Sequence changes in a nanobody designed against Fusobacterium SepF

Target, cell division protein SepF (possibly a single domain): MDCEIAFFKPERFEECLKYVGYLKENKYVHINLADVEENTKKRIMDFLSGAMFIQEGKIIYLGENIICTVPKNGKYFLEYENKLSKKDYPGSYDEEEEIIPIFRK

Starting nanobody, numbered sequentially along the chain: QVQLVESGGGLVQAGGSLRLSCAASGLTSSINVVGWFRQAPGKEREFVAAINRGGILYYADSVKGRFTISRDNSKNTQYLQMNSLKPEDTAVYYCAADVLFPRRRDLNEIYWGQGTQVTVSS

Predicted complex (target, then binder):
């Protein structure tokens, strides 16, 4: 429908494929990841990262497994602290798991 | 912070080929996606090609089948092979890298190179 922000709470990765339409229309996509398993969260984050790169957008972590995509030139305000512990990142990120660089050694 | 340096641009006749290179330095271990955008005079910057950390390739429809993105992890360098070039491909080509900051609420930031000119003459 005609909206500026869409709110989702997926249970499976496949549900995120429909979000592409919203991302292409430069909408904010609010996603509550609480009902997906950790491996699925990681897969969703990887998918969204690629999509947001193409769209030149950002992903914002709002806490409690909630993220929001911000379209190119989208405005937002973060009152929260900018710094999170590794445990806050969705998808089972910990101190021993480095983000795998695109330029692997 | 990440620094990106492009090279390989130039003048080429239609139907010709060029290979662009983008060398990354700095916090390269946090790079999540790398790719290319281009901007022709008077037009908005547009996506061209990308490769993510898992090796998944992305191409704009206008270049699919003609352009190939690749990487050399030992040199922190990515390449864009451009074949069957058309005058419409004339633009400044920018290397871009998405860096993931898992300890920040704004999780990603895109870093840009200075750009390299590609001119395709008819």
């Amino acid at each position: 429908m005609d909206c500026e922000i869409a709110f989702f709470k997926p249970e499976r990765f496949e549900e995120c494929l429909k979000y592409v339409g919203y991302l292409k229309e430069n909408k904010y996509v609010h996603i509550n990841l609480a009902d997906v398993e950790e491996n699925t969260k990681k897969r969703i984050m990887d998918f969204l990262s690629g999509a947001m790169f193409i769209q030149e957008g950002k992903i914002i972590y709002l806490g409690e497994n909630i993220i929001c995509t911000v379209p190119k030139n989208g405005k937002y305000f973060l009152e929260y602290e900018n710094k999170l512990s590794k445990k806050d990142y969705p998808g089972s990120y910990d101190e021993e798991e480095e983000i795998i660089p695109i330029f692997r050694k | 912070q990440v620094q990106l340096v492009e090279s390989g641009g130039g003048l080429v006749q239609a139907g010709g080929s060029l290979r662009l290179s983008c060398a990354a330095s700095g916090l390269t271990s946090s790079i999540n996606v790398v790719g290319w955008f281009r901007q022709a005079p008077g037009k908005e910057r547009e996506f061209v090609a990308a490769i993510n950390r898992g090796g998944i390739l992305y191409y704009a429809d206008s270049v699919k089948g003609r352009f190939t993105i690749s990487r050399d992890n030992s040199k922190n360098t990515q390449y864009l092979q451009m074949n069957s070039l058309k005058p419409e491909d004339t633009a400044v080509y920018y290397c871009a890298a998405d860096v993931l900051f898992p300890r920040r609420r704004d999780l990603n930031e895109i870093y840009w190179g200075q750009g390299t000119q590609v001119t395709v003459s008819s």

All structures and outcomes here were computed, and no affinity was measured.

Mutant 1. The starting design, the first reference, received I51V, R103N and R105F. Ile51 in CDR2 had no steady contact; in CDR3, Arg103 made a backbone hydrogen bond with target Leu84, and Arg105 hydrogen-bonded to the backbone of target Tyr61, Glu81 and Asn82. Predicted affinity fell sharply. The pose shifted, Asn103 lost contact, and Phe105 merely packed against the target. The missing hydrogen bonds may have mattered, but no change was isolated.

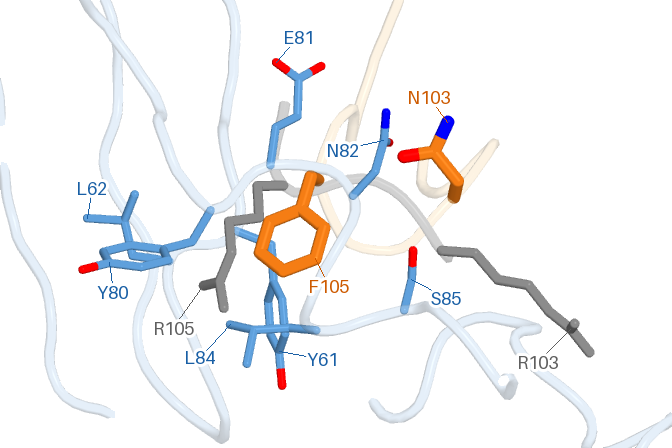
R105F and R103N near target Tyr61, Glu81, Asn82 and Leu84, with old side chains gray, new ones orange and target residues blue. Here and below, any dashes link polar atoms that lie close in one sampled model; the text goes by what most predictions agree on, which may be fewer bonds.

Mutant 2. V34T, Y58N and R105Y were combined. Val34 in CDR1 grazed target Phe53, Tyr58 in CDR2 lay against target Gly50 and Ile54, and Arg105 made the bonds described above. The modelled interface improved, and this became the reference. In a shifted pose, Thr34 still grazed Phe53 and Asn58 retained Ile54. Tyr105 kept the backbone bond with target Tyr61 and packed against Tyr61, Leu78, Tyr80 and Leu84, while binder Asp106 gained a salt bridge to target Lys58. That largely hydrophobic patch plausibly suited tyrosine, although the three changes could not be separated.

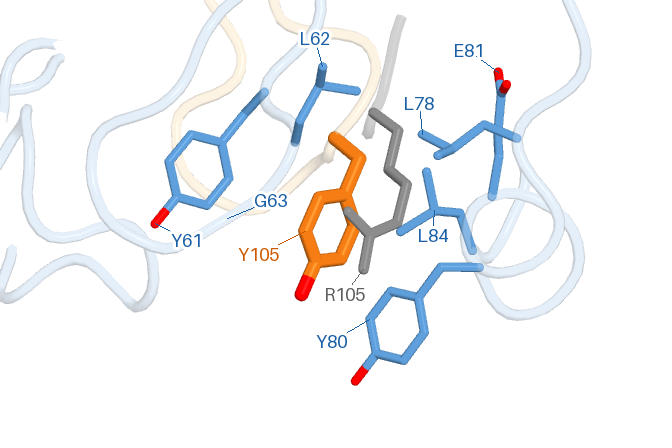
R105Y beside target Tyr61, Leu78, Tyr80 and Leu84.

Mutant 3. F101M replaced a CDR3 phenylalanine that had no persistent target contact. The mutant scored below the reference in silico. Met101 also made none, but the pose moved: binder Tyr105 left target Tyr80 and binder Asn108 lost a backbone bond to target Lys58, while contacts formed with target Tyr93, Ile102 and Phe103. The effect was presumably indirect.

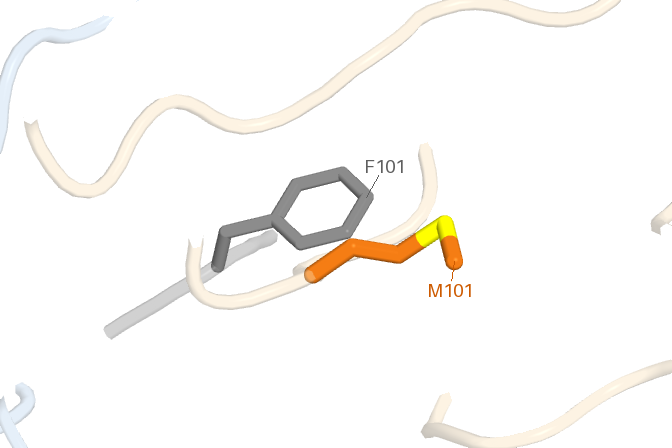
F101M, with the old binder laid onto the new pose and no target residue close enough to draw.

Mutant 4. G35S added a small polar side chain in CDR1, where Gly35 lightly touched Phe53 of a target helix. The modelled interface deteriorated severely. No reliable pose emerged, suggesting that even serine crowded the space beside the ring.

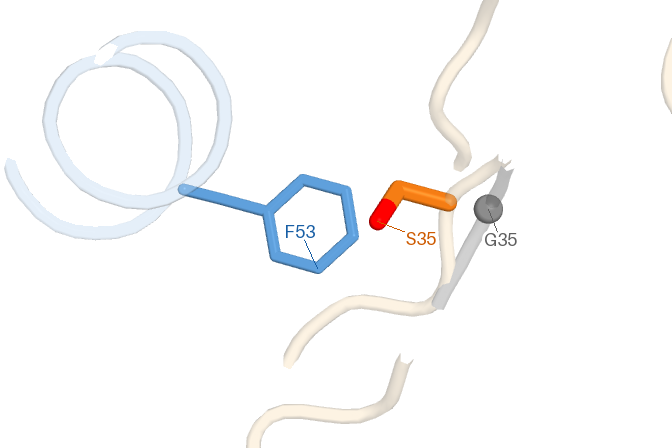
G35S near target Phe53, overlaid on the reference pose.

Mutant 5. G35E put a carboxylate at the same glycine, next to target Phe53. Predicted affinity dropped steeply, and the nanobody could not be placed with confidence. Burying a charge against an aromatic ring would probably have added to any crowding.

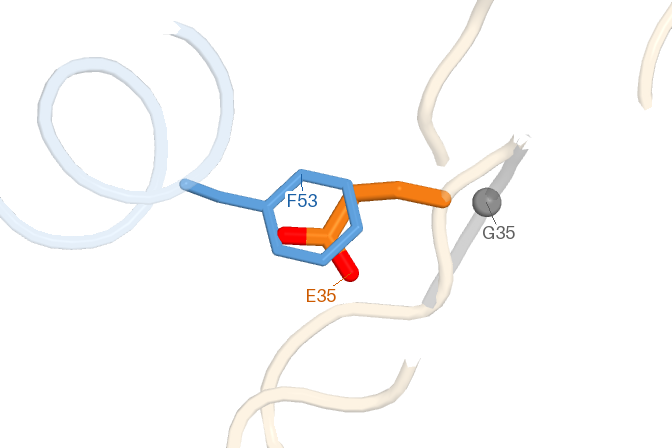
G35E near target Phe53, overlaid on the reference pose.

Mutant 6. G35W exchanged that glycine, with its marginal Phe53 contact, for a large aromatic residue. This mutant scored far below the reference and gave no dependable complex. Tryptophan can pack well against phenylalanine, but apparently lacked the room here.

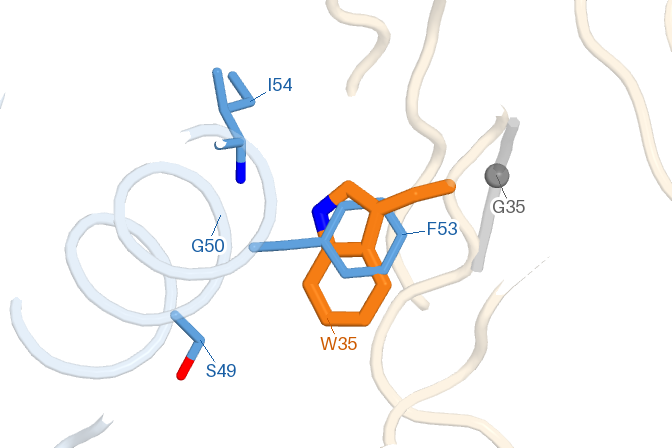
G35W with target Ser49, Gly50, Phe53 and Ile54, overlaid on the reference pose.

Mutant 7. D106Y replaced the CDR3 aspartate that formed a salt bridge with target Lys58 but also sat near the like-charged target Glu81. The mutant underperformed in silico. Tyr106 made a backbone bond with target Tyr61 and packed against Tyr61, Glu81 and Leu84 in an altered pose, and binder Asn108 lost its backbone bond to Lys58. The bulky ring may have displaced the loop along the target strand.

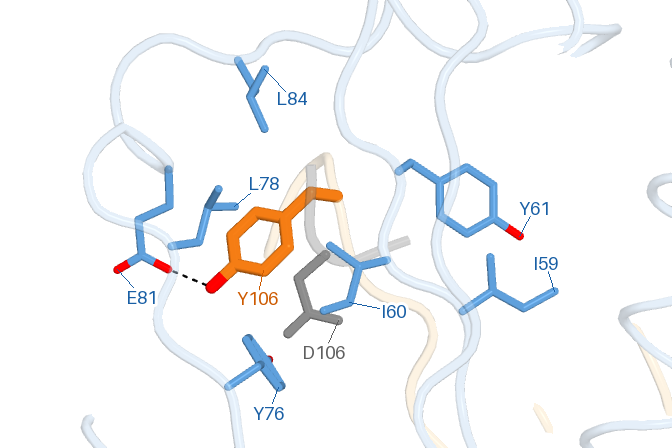
D106Y among target Tyr61, Glu81 and Leu84.

Mutant 8. G35L, D98R and D106G were made together. Gly35 skimmed target Phe53, Asp98 in CDR3 packed against it, and Asp106 paired with target Lys58. Predicted affinity fell a long way, and no credible pose remained. The other Gly35 mutants suggested that leucine alone could have sufficed, leaving the effects of the two CDR3 changes unknown.

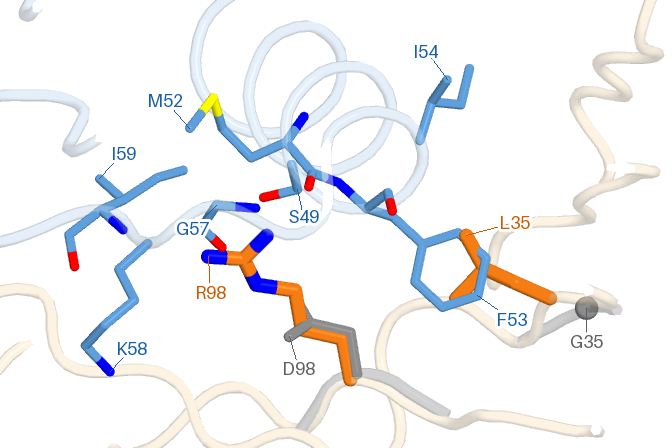
D98R and G35L near target Ser49, Phe53 and Ile54, overlaid on the reference pose.

Mutant 9. D106V placed a small branched residue where aspartate lay between target Lys58 and Glu81. Predicted affinity rose, and the change was carried forward. Val106 packed against Lys58, so the salt bridge proved dispensable, as did the backbone bond from binder Asn108 to Lys58. Both valine and tyrosine removed the repulsion with Glu81, but valine did so without moving the pose, probably because it was compact.

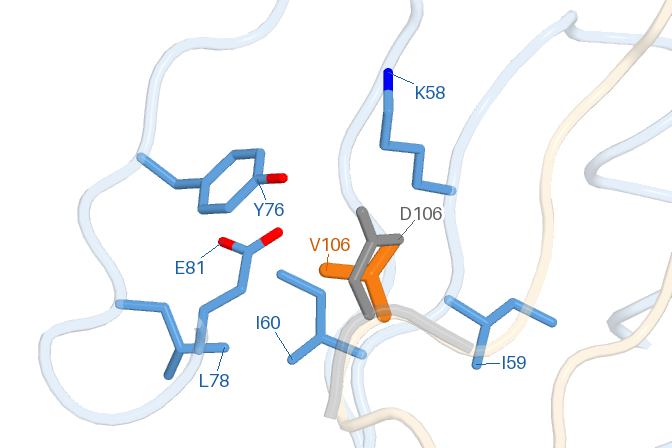
D106V beside target Lys58, Ile60 and Glu81.

Mutant 10. G35Y introduced a phenol ring at the glycine bordering target Phe53. The modelled interface deteriorated markedly. Tyr35 did pack against Phe53, but the nanobody shifted, gaining contacts with target Ser49 and Tyr93 while losing Val33's packing on Phe53 and the contacts of framework Phe37 and Arg45 with target Glu56. The ring seemed to fit only at the expense of its neighbours.

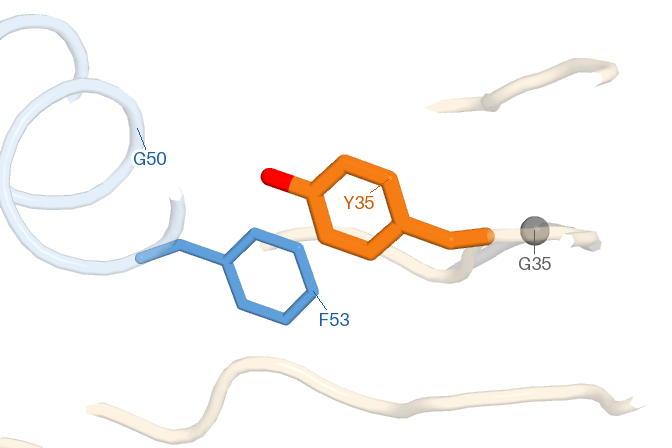
G35Y near target Gly50 and Phe53, with the old binder laid onto the new pose.

Mutant 11. D98E lengthened by one methylene the CDR3 aspartate resting on target Phe53. The mutant outperformed the reference in silico and replaced it. Glu98 kept that contact while packing against and hydrogen-bonding to target Ser49. Binder Phe37 also gained packing with target Ile54, and binder Asn108 with target Ile59. The extra length likely let the carboxylate reach the serine.

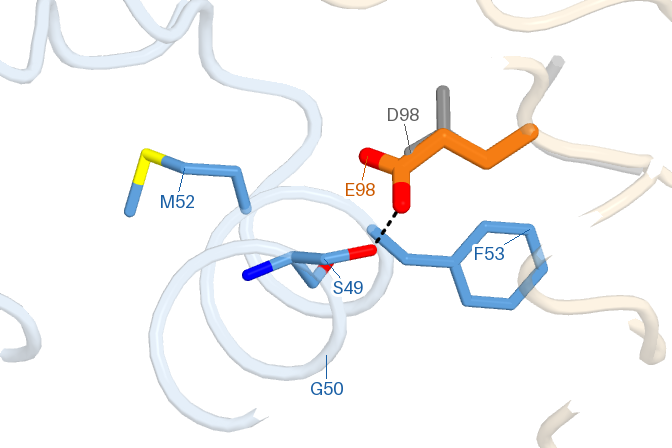
D98E beside target Ser49 and Phe53.

Mutant 12. S30D, N32D and P102G spanned two loops. In CDR1, Ser30 touched target Pro90 and Asn32 hydrogen-bonded to target Ser49; in CDR3, Pro102 packed against target Pro90 and Phe103. A large fall in predicted affinity followed, with no trustworthy pose. Added negative charge, a more flexible CDR3 or both could have been responsible.

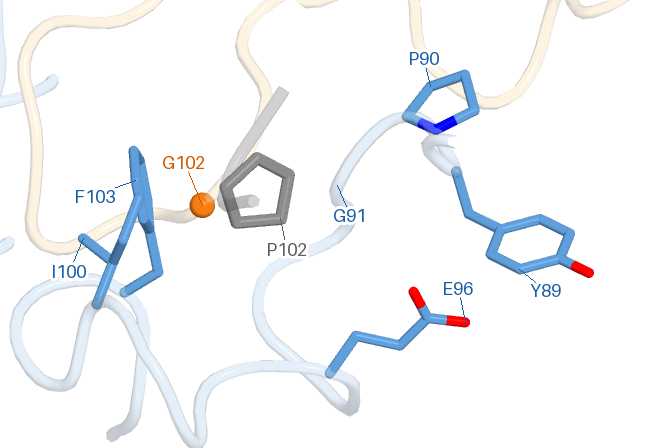
P102G near target Pro90 and Phe103, overlaid on the reference pose.

Mutant 13. R104H replaced the CDR3 arginine that packed against target Asp88 and formed a salt bridge with it. The mutant scored about level with the reference, which was retained. His104 only brushed target Asp88 and Tyr89, implying that this ion pair with a target loop contributed little.

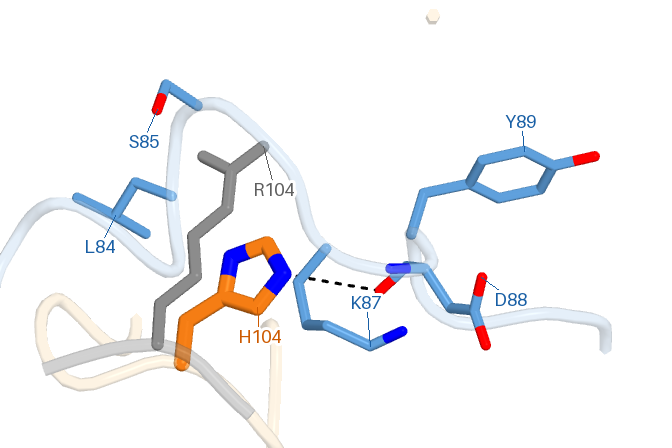
R104H near target Asp88 and Tyr89.

Mutant 14. N108D turned an amide into a carboxylate in CDR3, where Asn108 hydrogen-bonded to the backbone of target Gly57 and Ile59 and packed against Lys58 and Ile59. The modelled interface deteriorated drastically, leaving the pose undefined. Aspartate has nearly the same shape but cannot donate a side-chain hydrogen bond to a backbone carbonyl, a likely explanation.

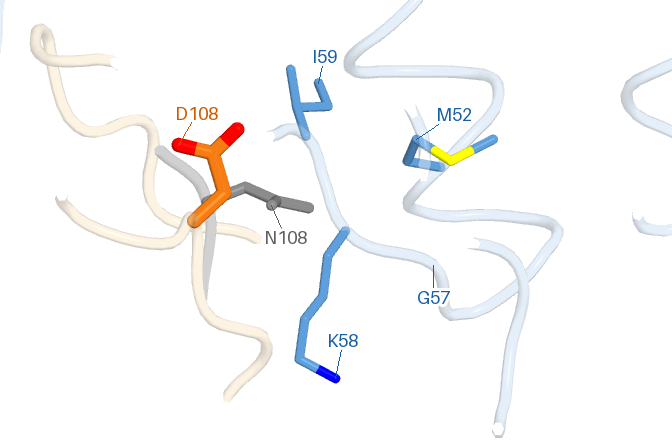
N108D beside target Gly57, Lys58 and Ile59, overlaid on the reference pose.

Mutant 15. P102L altered only the CDR3 proline lying against target Pro90 and Phe103. It scored well below the reference, and no convincing complex was obtained. Since leucine is also hydrophobic, proline's compact ring or its restraint on the backbone probably mattered, consistent with mutant 12.

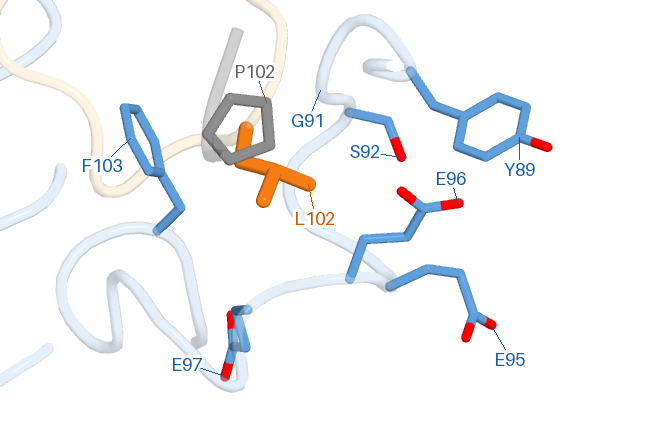
P102L near target Tyr89, Gly91 and Phe103, overlaid on the reference pose.

Mutant 16. R103N was made alone, with Arg103 now only skirting target Ile99 and Ile100. Predicted affinity was essentially unchanged, and the reference stood. Asn103 packed against target Glu97. The position appeared tolerant, although this did not clear the change in mutant 1, where Arg103 had started with different contacts.

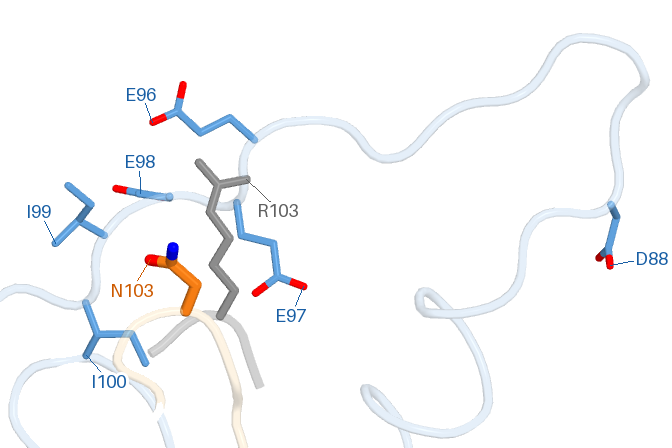
R103N near target Glu97, Ile99 and Ile100.

Mutant 17. F101M was applied to the current reference, in which Phe101 packed against target Pro90. The modelled interface neither improved nor deteriorated appreciably, and the change was not kept. Met101 made no lasting contact. Its cost in mutant 3 thus seemed to depend on the surrounding design; the residue's own contacts did not explain the difference.

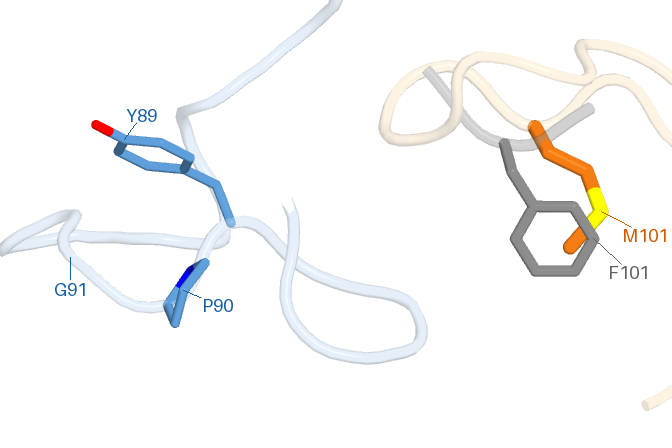
F101M near target Tyr89, Pro90 and Gly91.

The best design was mutant 11, carrying V34T, Y58N, D98E, R105Y and D106V. It scored far above the starting nanobody in silico, and its interface was predicted with confidence.

Final sequence: QVQLVESGGGLVQAGGSLRLSCAASGLTSSINVTGWFRQAPGKEREFVAAINRGGILNYADSVKGRFTISRDNSKNTQYLQMNSLKPEDTAVYYCAAEVLFPRRYVLNEIYWGQGTQVTVSS

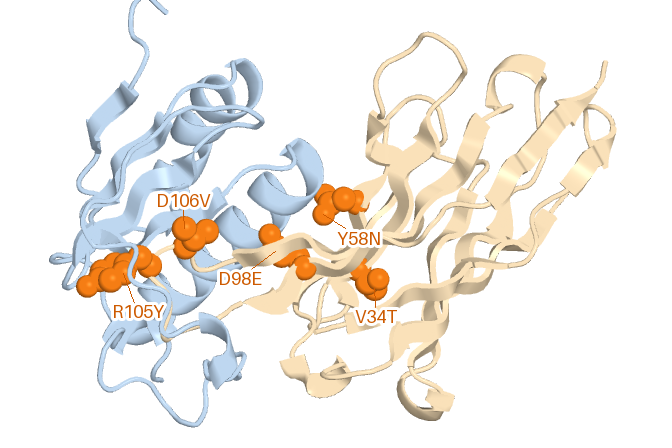
The final complex, with the target pale blue, the binder pale orange and side chains that differ from the start as orange spheres.

On the target helix, the predictions favored enclosing Phe53 with binder Val33, Phe37, Phe47, Ala50, Ala96 and Ile110, with glycine at 35 apparently leaving it room. Glutamate at 98 reached target Ser49 alongside binder Asn32, and framework Arg45 paired with target Glu56.

Along the target's Lys58–Tyr61 strand and the preceding Gly57, they favored backbone pairing through binder Tyr105 and Leu107, a compact nonpolar residue at 106 and an amide at 108. Tyr105 also covered target Tyr61, Leu78 and Tyr80, though its benefit was never isolated. Proline at 102 was preferred against target Pro90 and Phe103.

The salt bridges to target Lys58 and Asp88 appeared expendable, and binder position 103 tolerated asparagine in the final design. The predictions argued against every side chain tried at 35, a bulky ring at 106, a carboxylate at 108 and replacement of Pro102.